A proline at the start of a helix sits at the heart of this site on large ribosomal subunit protein eL18, surrounded by aromatic side chains from a nanobody. Every structure here is a prediction, and every effect on binding is computed from the modelled interface rather than measured.

The target sequence: MAKKIRKTNPVLVQLVRYLKIKSHENNAPIWKDIAERLERPLKNWANVNISRIERYANENEVVIVPGKVLSCGDLSKKITIAAWSFSKKAREKIEKAGGRCISIEQLVEENPEGKNVRIIG

The starting nanobody: QLQLVESGGGLVQAGGSLRLSCTASGSPGNMGWFRQGPGKEREFVAVIFSSGGITYYVDSVKGRFTISRDNAKNTLYLQMNSLKSEDTAVYYCAAVDSDRSNDYYWGKGTRVTVSS

Predicted starting complex, target first:
């Protein structure tokens, strides 16, 4: 049986494939977990407001959201957040608190083994 | 809505080089090159992830092809070196809209023919 990714977005398919490869290469199960979450139908993707990040994440943590970061709530903590996308207002709030907004693939490049990364979503 | 226009295809001898371009209207996010050879399905060639320049290639082109982008010109490139007859295909540009949706778009393609 062919092992076929079922998404029609060709660039998303390649991100999913990239994550699975990096999971294997670096013995980092987190990237496979994120890839499988991104393979789910769009309606099942994470949509995570800043308020949820503030509630669950600690100062100076690295967070990954397998979906979109939304802008509702306030963020007082310095957090690095990787996601598929950020609303403009969410990006502004994260950066104003001293944090970073990065792509999922950038997080993999910076931290290939996926250590000390919290999944929210 | 993104529109993608490829150019740079043509006829080239095996061992030669060719550079493809794809100009995007709007604000593209991740972009990639795909190709469809005679009688084959469209297949992945290379992707450049986000403005950070992280790249990923299919094994058969690794070391021979280089994907890059010029964000000021909204233009994606594929430098193809050491071309082989197996690289003969219509090459398609694909892109997602940057931060607004999960919509994706294809160009109309540009033909590359590698003669033996």
């Amino acid at each position: 049986m062919a092992k076929k990714i079922r998404k029609t977005n060709p660039v998303l398919v390649q991100l999913v494939r990239y994550l699975k490869i990096k999971s294997h290469e670096n013995n980092a199960p987190i990237w496979k977990d994120i890839a499988e979450r991104l393979e789910r139908p769009l309606k099942n993707w994470a949509n995570v407001n800043i308020s949820r990040i503030e509630r669950y994440a600690n100062e100076n943590e690295v967070v990954i959201v397998p979906g979109k970061v939304l802008s509702c709530g306030d963020l007082s903590k310095k957090i690095t957040i990787a996601a598929w996308s950020f609303s403009k207002k969410a990006r502004e709030k994260i950066e104003k608190a001293g944090g970073r907004c990065i792509s999922i693939e950038q997080l993999v490049e910076e931290n290939p083994e996926g250590k000390n990364v919290r999944i929210i979503g | 809505q993104l529109q993608l226009v490829e150019s740079g295809g043509g006829l080239v001898q095996a061992g030669g080089s060719l550079r493809l371009s794809c100009t995007a209207s709007g604000s593209p996010g991740n972009m990639g090159w795909f190709r469809q050879g005679p009688g084959k399905e469209r297949e992945f060639v290379a992707v450049i992830f986000s403005s950070g320049g992280i790249t990923y290639y299919v094994d058969s082109v690794k070391g021979r092809f280089t994907i890059s982008r010029d964000n000021a010109k909204n233009t994606l490139y594929l430098q193809m070196n050491s071309l082989k007859s197996e690289d003969t295909a219509v090459y398609y540009c694909a892109a997602v809209d940057s931060d607004r949706s999960n919509d994706y778009y294809w160009g109309k393609g540009t033909r590359v023919t590698v003669s033996s």

Numbering runs sequentially along each chain, without an antibody scheme. That proline is the target's Pro10, and the binder's Phe34, Tyr104 and Trp106 lie against it. Each variant is compared with the parent sequence, meaning the best design so far.

## N30W

The binder's Asn30 rests against target Val11. Does N30W improve predicted binding? No, it declines sharply. The variant has no reliable pose, but a bulky indole plausibly needs more room than this spot offers.

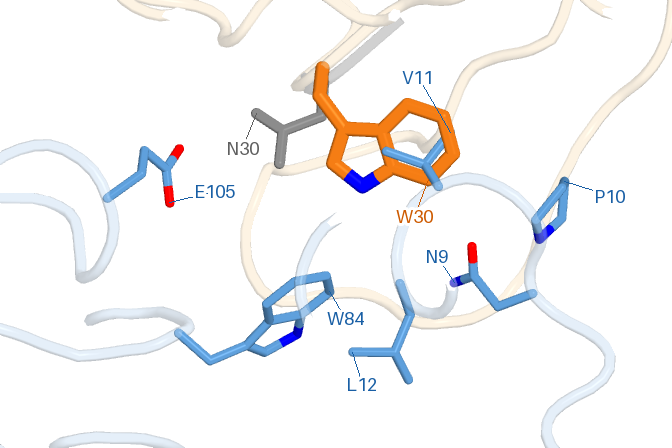
N30W near target Pro10, Val11 and Trp84, with the old side chain gray, the new one orange and target residues blue. Here and below, any dashes link polar atoms that lie close in one sampled model; the text counts only contacts that most of the models share.

## I54L

The binder's Ile54 touches Tyr18, Glu105 and Glu109 on the target's helices. Does I54L make a weaker binder? Yes, it is predicted to be weaker, and its placement becomes uncertain. Leucine matches isoleucine in size, so where the side chain branches may matter.

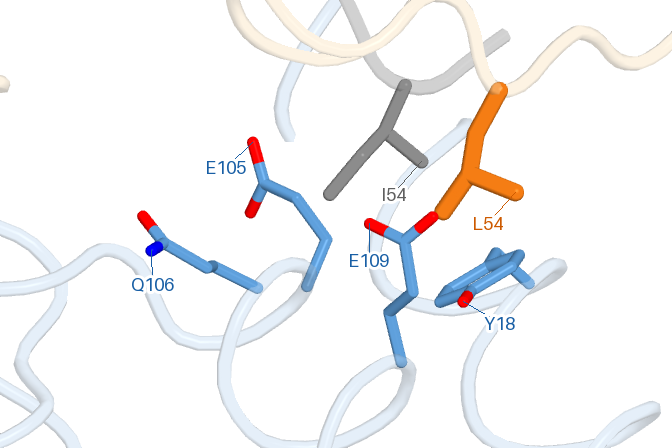
I54L beside target Tyr18, Glu105 and Glu109.

## Y104A

The binder's Tyr104 lies along target Thr8, Asn9 and Pro10, hydrogen-bonding to the Thr8 backbone. How does Y104A affect the computed favourability of binding? It goes down, and no clear pose emerges. A methyl group presumably replaces neither the ring's surface nor its hydroxyl.

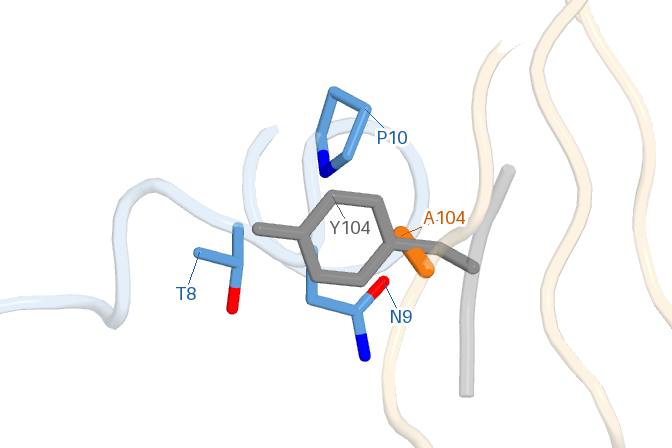
Y104A beside target Thr8, Asn9 and Pro10.

## Y104I

Suppose Y104I replaces that same tyrosine beside target Pro10. What happens to predicted binding? It decreases greatly, leaving no dependable contacts to inspect. Hydrophobicity alone seems insufficient, perhaps because a branched chain cannot lie flat as a ring does.

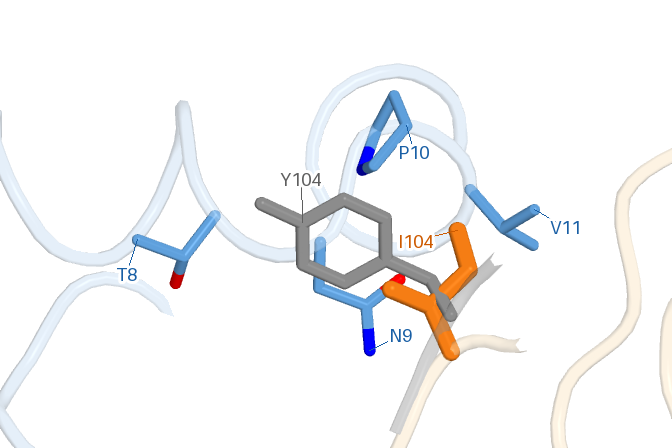
Y104I with target Thr8 through Val11.

## Y104R

Now Y104R puts arginine where tyrosine meets target Thr8 through Pro10. Gain, loss or wash? A large predicted loss, with the pose unresolved. Arginine has a flat tip and can donate hydrogen bonds, but its charge and flexibility probably make it a poor substitute.

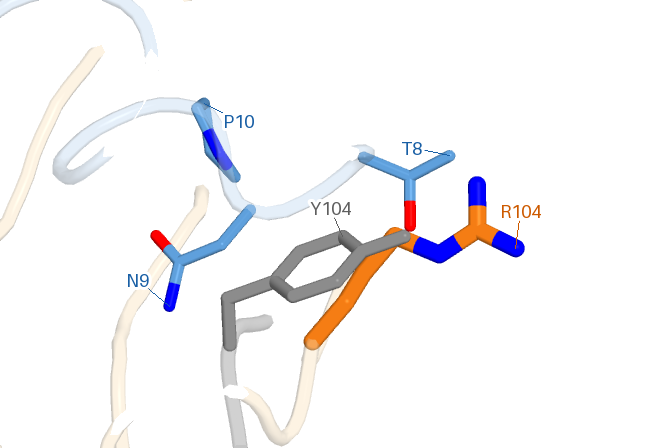
Y104R near target Thr8, Asn9 and Pro10.

## I54S

Return to the binder's Ile54, against target Tyr18, Glu105 and Glu109. Is binding expected to improve with I54S? No, it declines, and the binder cannot be placed with confidence. Serine likely gives up too much nonpolar surface.

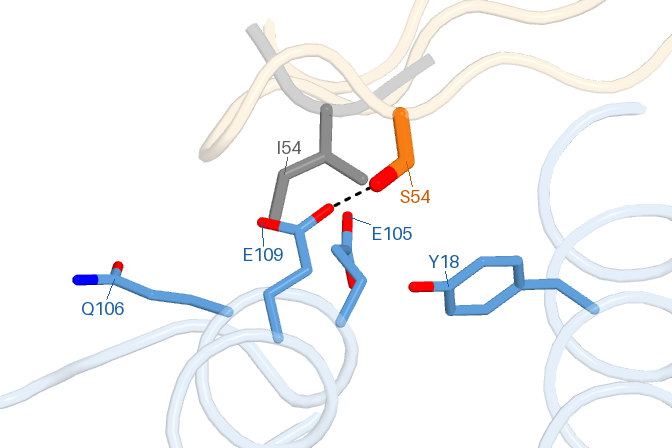
I54S beside target Tyr18, Glu105 and Glu109.

## I54H

I54H brings an imidazole ring to where isoleucine meets target Tyr18 and the glutamates. Is this a weaker binder? Yes, much weaker in the prediction. Without a settled pose, we can only infer that a flat, polar ring fits badly where an aliphatic chain sits well.

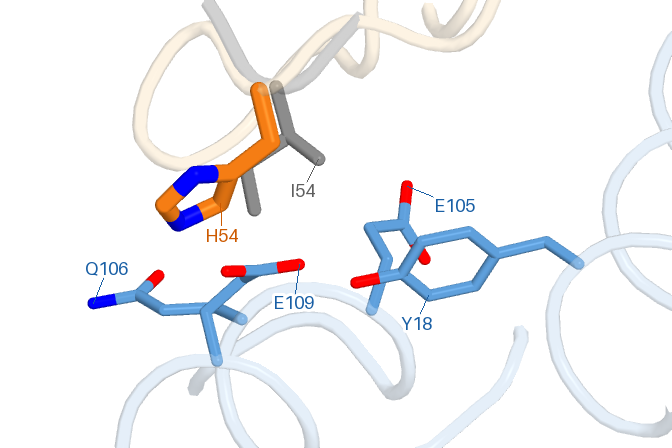
I54H near target Tyr18, Glu105 and Glu109.

## D99K

The binder's Asp99 only grazes target Lys68 and Ser85. What does the charge reversal D99K do to the computed favourability of binding? It lowers it, and the pose becomes doubtful. Repulsion from target Lys68 is conceivable, though such faint contacts explain little.

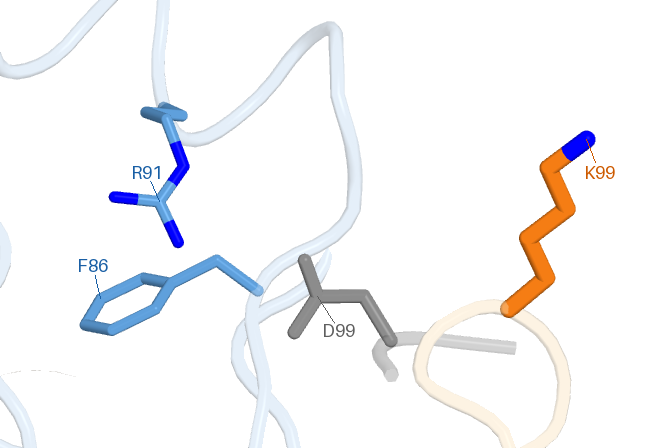
D99K with target Phe86 and Arg91.

## F49M

The binder's Phe49 nestles against target Leu15, Tyr18 and Glu105. If we introduce F49M, what happens to binding? It is predicted to fall steeply, with no trustworthy pose. Flexible methionine probably cannot fill the space between these helices as a rigid ring does.

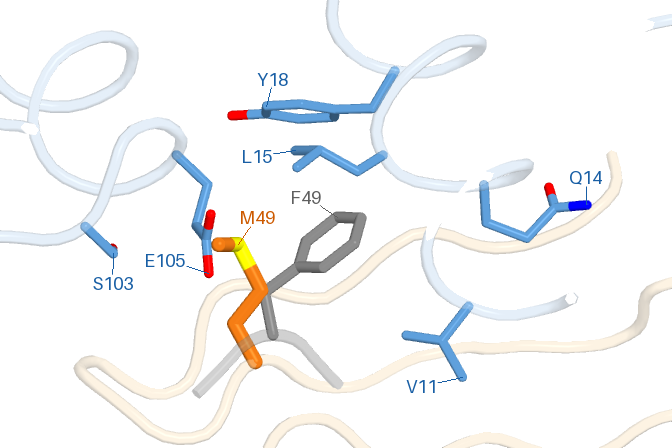
F49M among target Leu15, Tyr18 and Glu105.

## I54K

I54K places a positive charge where isoleucine touches target Tyr18, Glu105 and Glu109. Gain, loss or wash? A heavy predicted loss, and the binder's position is uncertain. Nearby glutamates do not guarantee a salt bridge, and compact nonpolar packing appears to count for more.

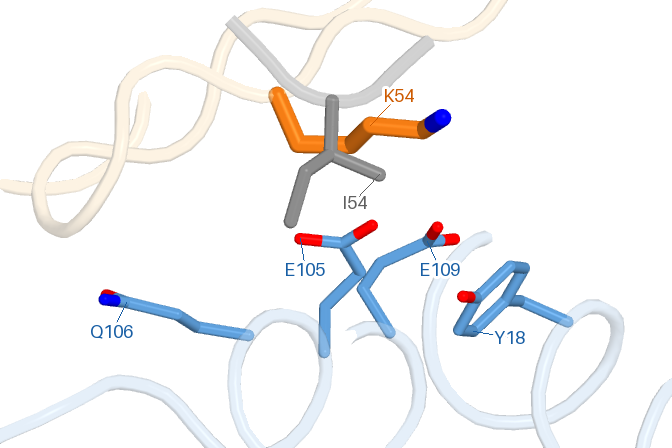
I54K beside target Tyr18, Glu105 and Glu109.

## S101P

The parent sequence is still the starting nanobody, whose Ser101 makes no lasting contact with the target. Does S101P improve predicted binding? Yes, and the mutation is carried forward. Pro101 lies against target Trp84 and Ser85, while its backbone hydrogen-bonds to target Asn9. Proline often stacks well on aromatic rings, and its restricted backbone may also hold the binder's loop in a suitable shape.

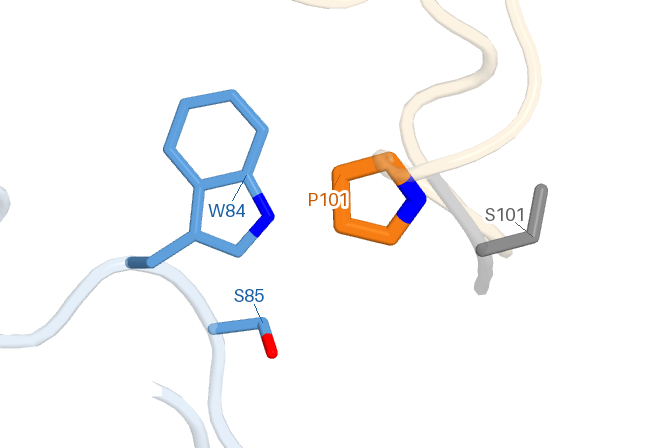
S101P beside target Trp84 and Ser85.

## V96T and D99E

The binder's Val96 touches target Val11, while its Asp99 now has no regular partner on the target. Do V96T and D99E together weaken the binder? It is predicted to be stronger, in fact, and both join the parent sequence. Thr96, shaped much like valine, still touches Val11, and Glu99 finds no stable target contact. The contacts do not explain the gain, and neither mutation can be credited alone.

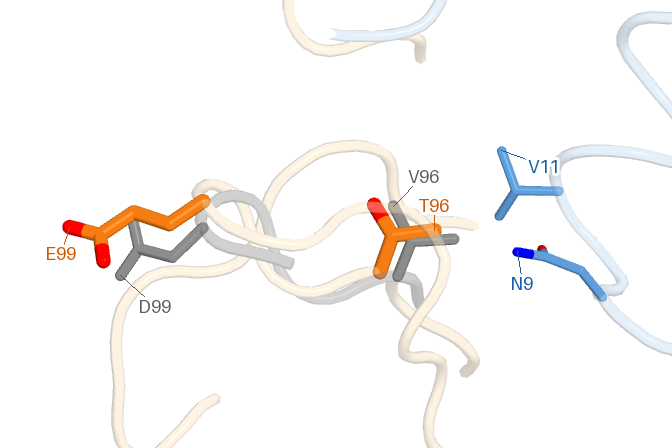
V96T and D99E with target Asn9 and Val11.

## N30S

The binder's Asn30 still leans on target Val11. How does N30S affect the computed favourability of binding? It goes up greatly, and this variant becomes the parent sequence. Ser30 keeps the Val11 contact, and new packing appears elsewhere: binder Phe49 with target Val11, binder Tyr56 with target Gln14, and binder Asn102 with target Trp84. A smaller side chain may let the whole binding face settle closer.

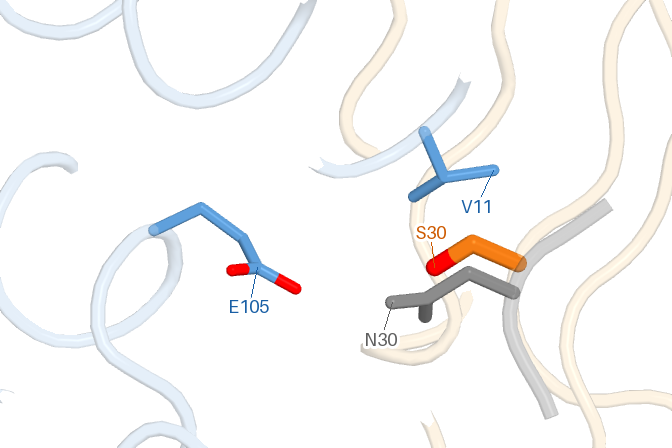
N30S near target Val11 and Glu105.

## S30T

Suppose S30T adds a methyl group to that serine beside target Val11. What happens to predicted binding? It decreases. Thr30 still reaches Val11, but binder Phe49 loses its contact there, and binder Tyr56 parts from target Gln14. Along with asparagine and tryptophan, this suggests that bulk beyond serine's props the surfaces apart.

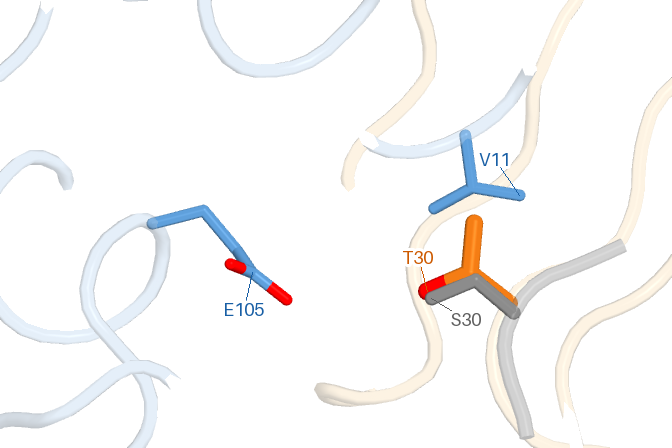
S30T near target Val11 and Glu105.

## I54S in the current parent sequence

The binder's Ile54 still meets target Tyr18, Glu105 and Glu109. Is I54S now a gain, a loss or a wash? Again a predicted loss. This time its contacts can be read: Ser54 hydrogen-bonds to target Tyr18 and Glu109, and its backbone also bonds to Glu109. Such bonds compete with water and apparently do not repay the lost packing.

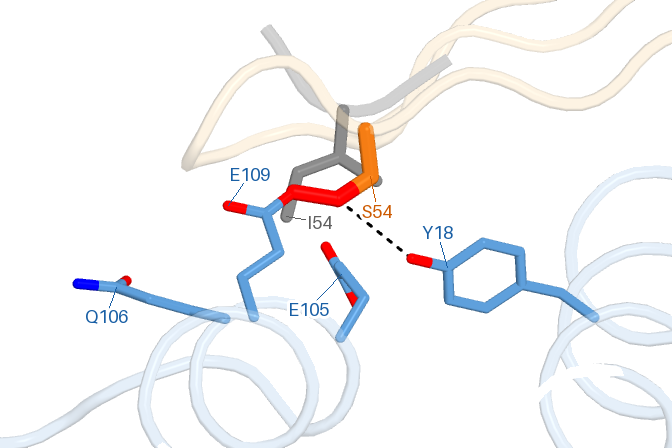
I54S with target Tyr18, Glu105 and Glu109.

## P101M

The binder's Pro101 contacts target Trp84 and Ser85 and bonds through its backbone to Asn9. Does P101M improve modelled binding? No, it declines. Methionine keeps the same partners, so the contacts do not account for the drop. With serine and methionine both trailing proline, backbone rigidity is a reasonable explanation.

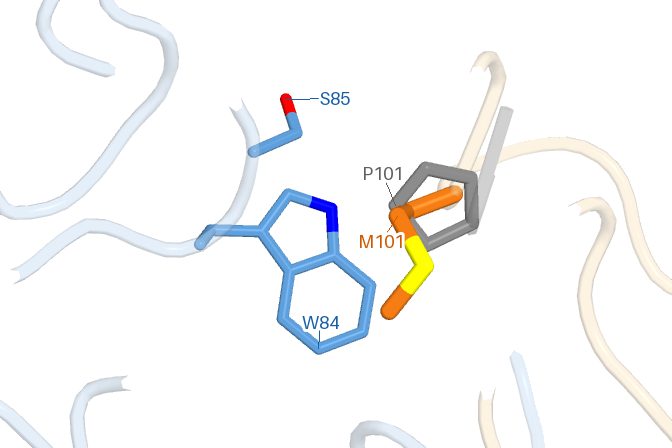
P101M beside target Trp84 and Ser85.

## S98A

The binder's Ser98 has no consistent contact with the target. Does S98A make a weaker binder? No, just a roughly equivalent one by prediction, and the parent sequence keeps serine. Ala98 does not engage the target either, so the hydroxyl seems dispensable.

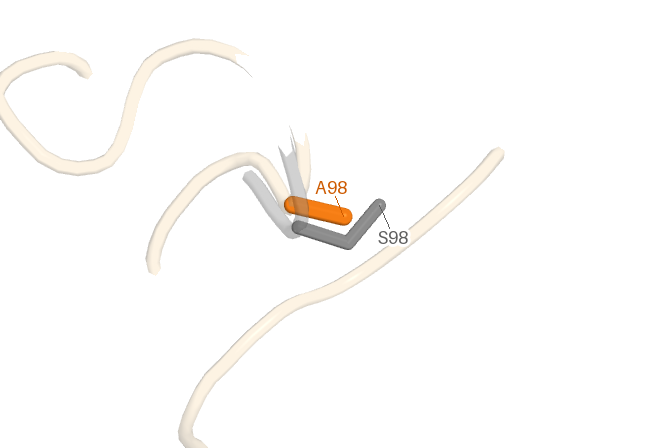
S98A, with no target residue close enough to draw.

## N102L

The binder's Asn102 touches target Leu42 and Trp84 and hydrogen-bonds to the latter. How does N102L affect the computed favourability of binding? It is essentially unaffected, so asparagine stays. Leu102 gives up the hydrogen bond but lies against target Leu42, Trp45 and Trp84, while binder Tyr104 regains its bond to the target's Thr8 backbone. These changes may simply offset each other.

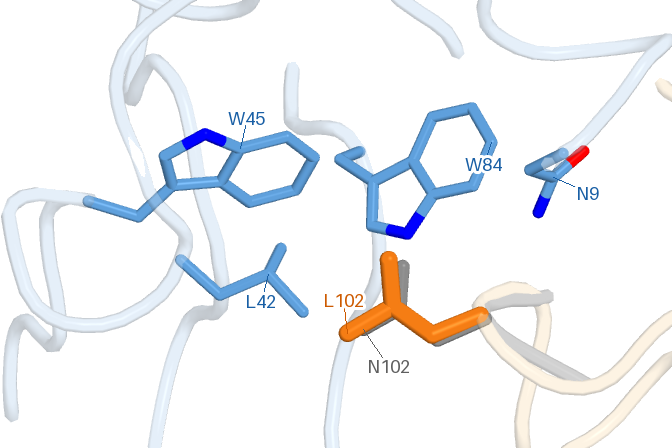
N102L among target Leu42, Trp45 and Trp84.

## What the target wants

The best design carries N30S, V96T, D99E and S101P. It has a confidently modelled interface and is predicted to bind far better than the starting nanobody.

Its sequence: QLQLVESGGGLVQAGGSLRLSCTASGSPGSMGWFRQGPGKEREFVAVIFSSGGITYYVDSVKGRFTISRDNAKNTLYLQMNSLKSEDTAVYYCAATDSERPNDYYWGKGTRVTVSS

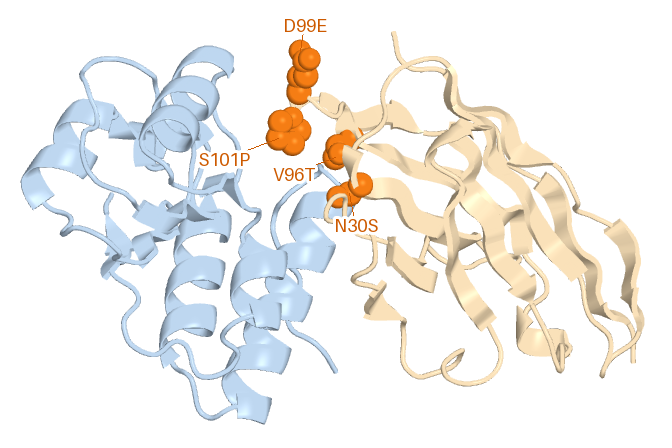
The whole final complex, with the target pale blue, the binder pale orange and side chains that differ from the start as orange spheres.

The predictions favour aromatic cover around target Pro10, supplied by the binder's Phe34, Tyr104 and Trp106. Of these only Tyr104 is varied, and small, branched and charged replacements all fare worse. Across the target's helices, they favour binder Phe49 against Val11, Leu15, Tyr18 and Glu105, and binder Ile54 against Tyr18 and the glutamates, with the untested Tyr56 extending the patch to target Gln14 and Ile21.

They also favour a small serine at binder position 30, beside target Val11, and a rigid proline at 101, beside target Trp84. The binder's Thr96 and Glu99 are supported only as a pair, while position 98 accepts serine or alanine and 102 accepts asparagine or leucine.

What do the predictions warn against? Extra bulk at binder position 30, flexible methionine at 49 or 101, and lysine at 99 all lower computed binding. So does trading away isoleucine's shape at 54, even for hydrogen bonds or a seemingly complementary charge.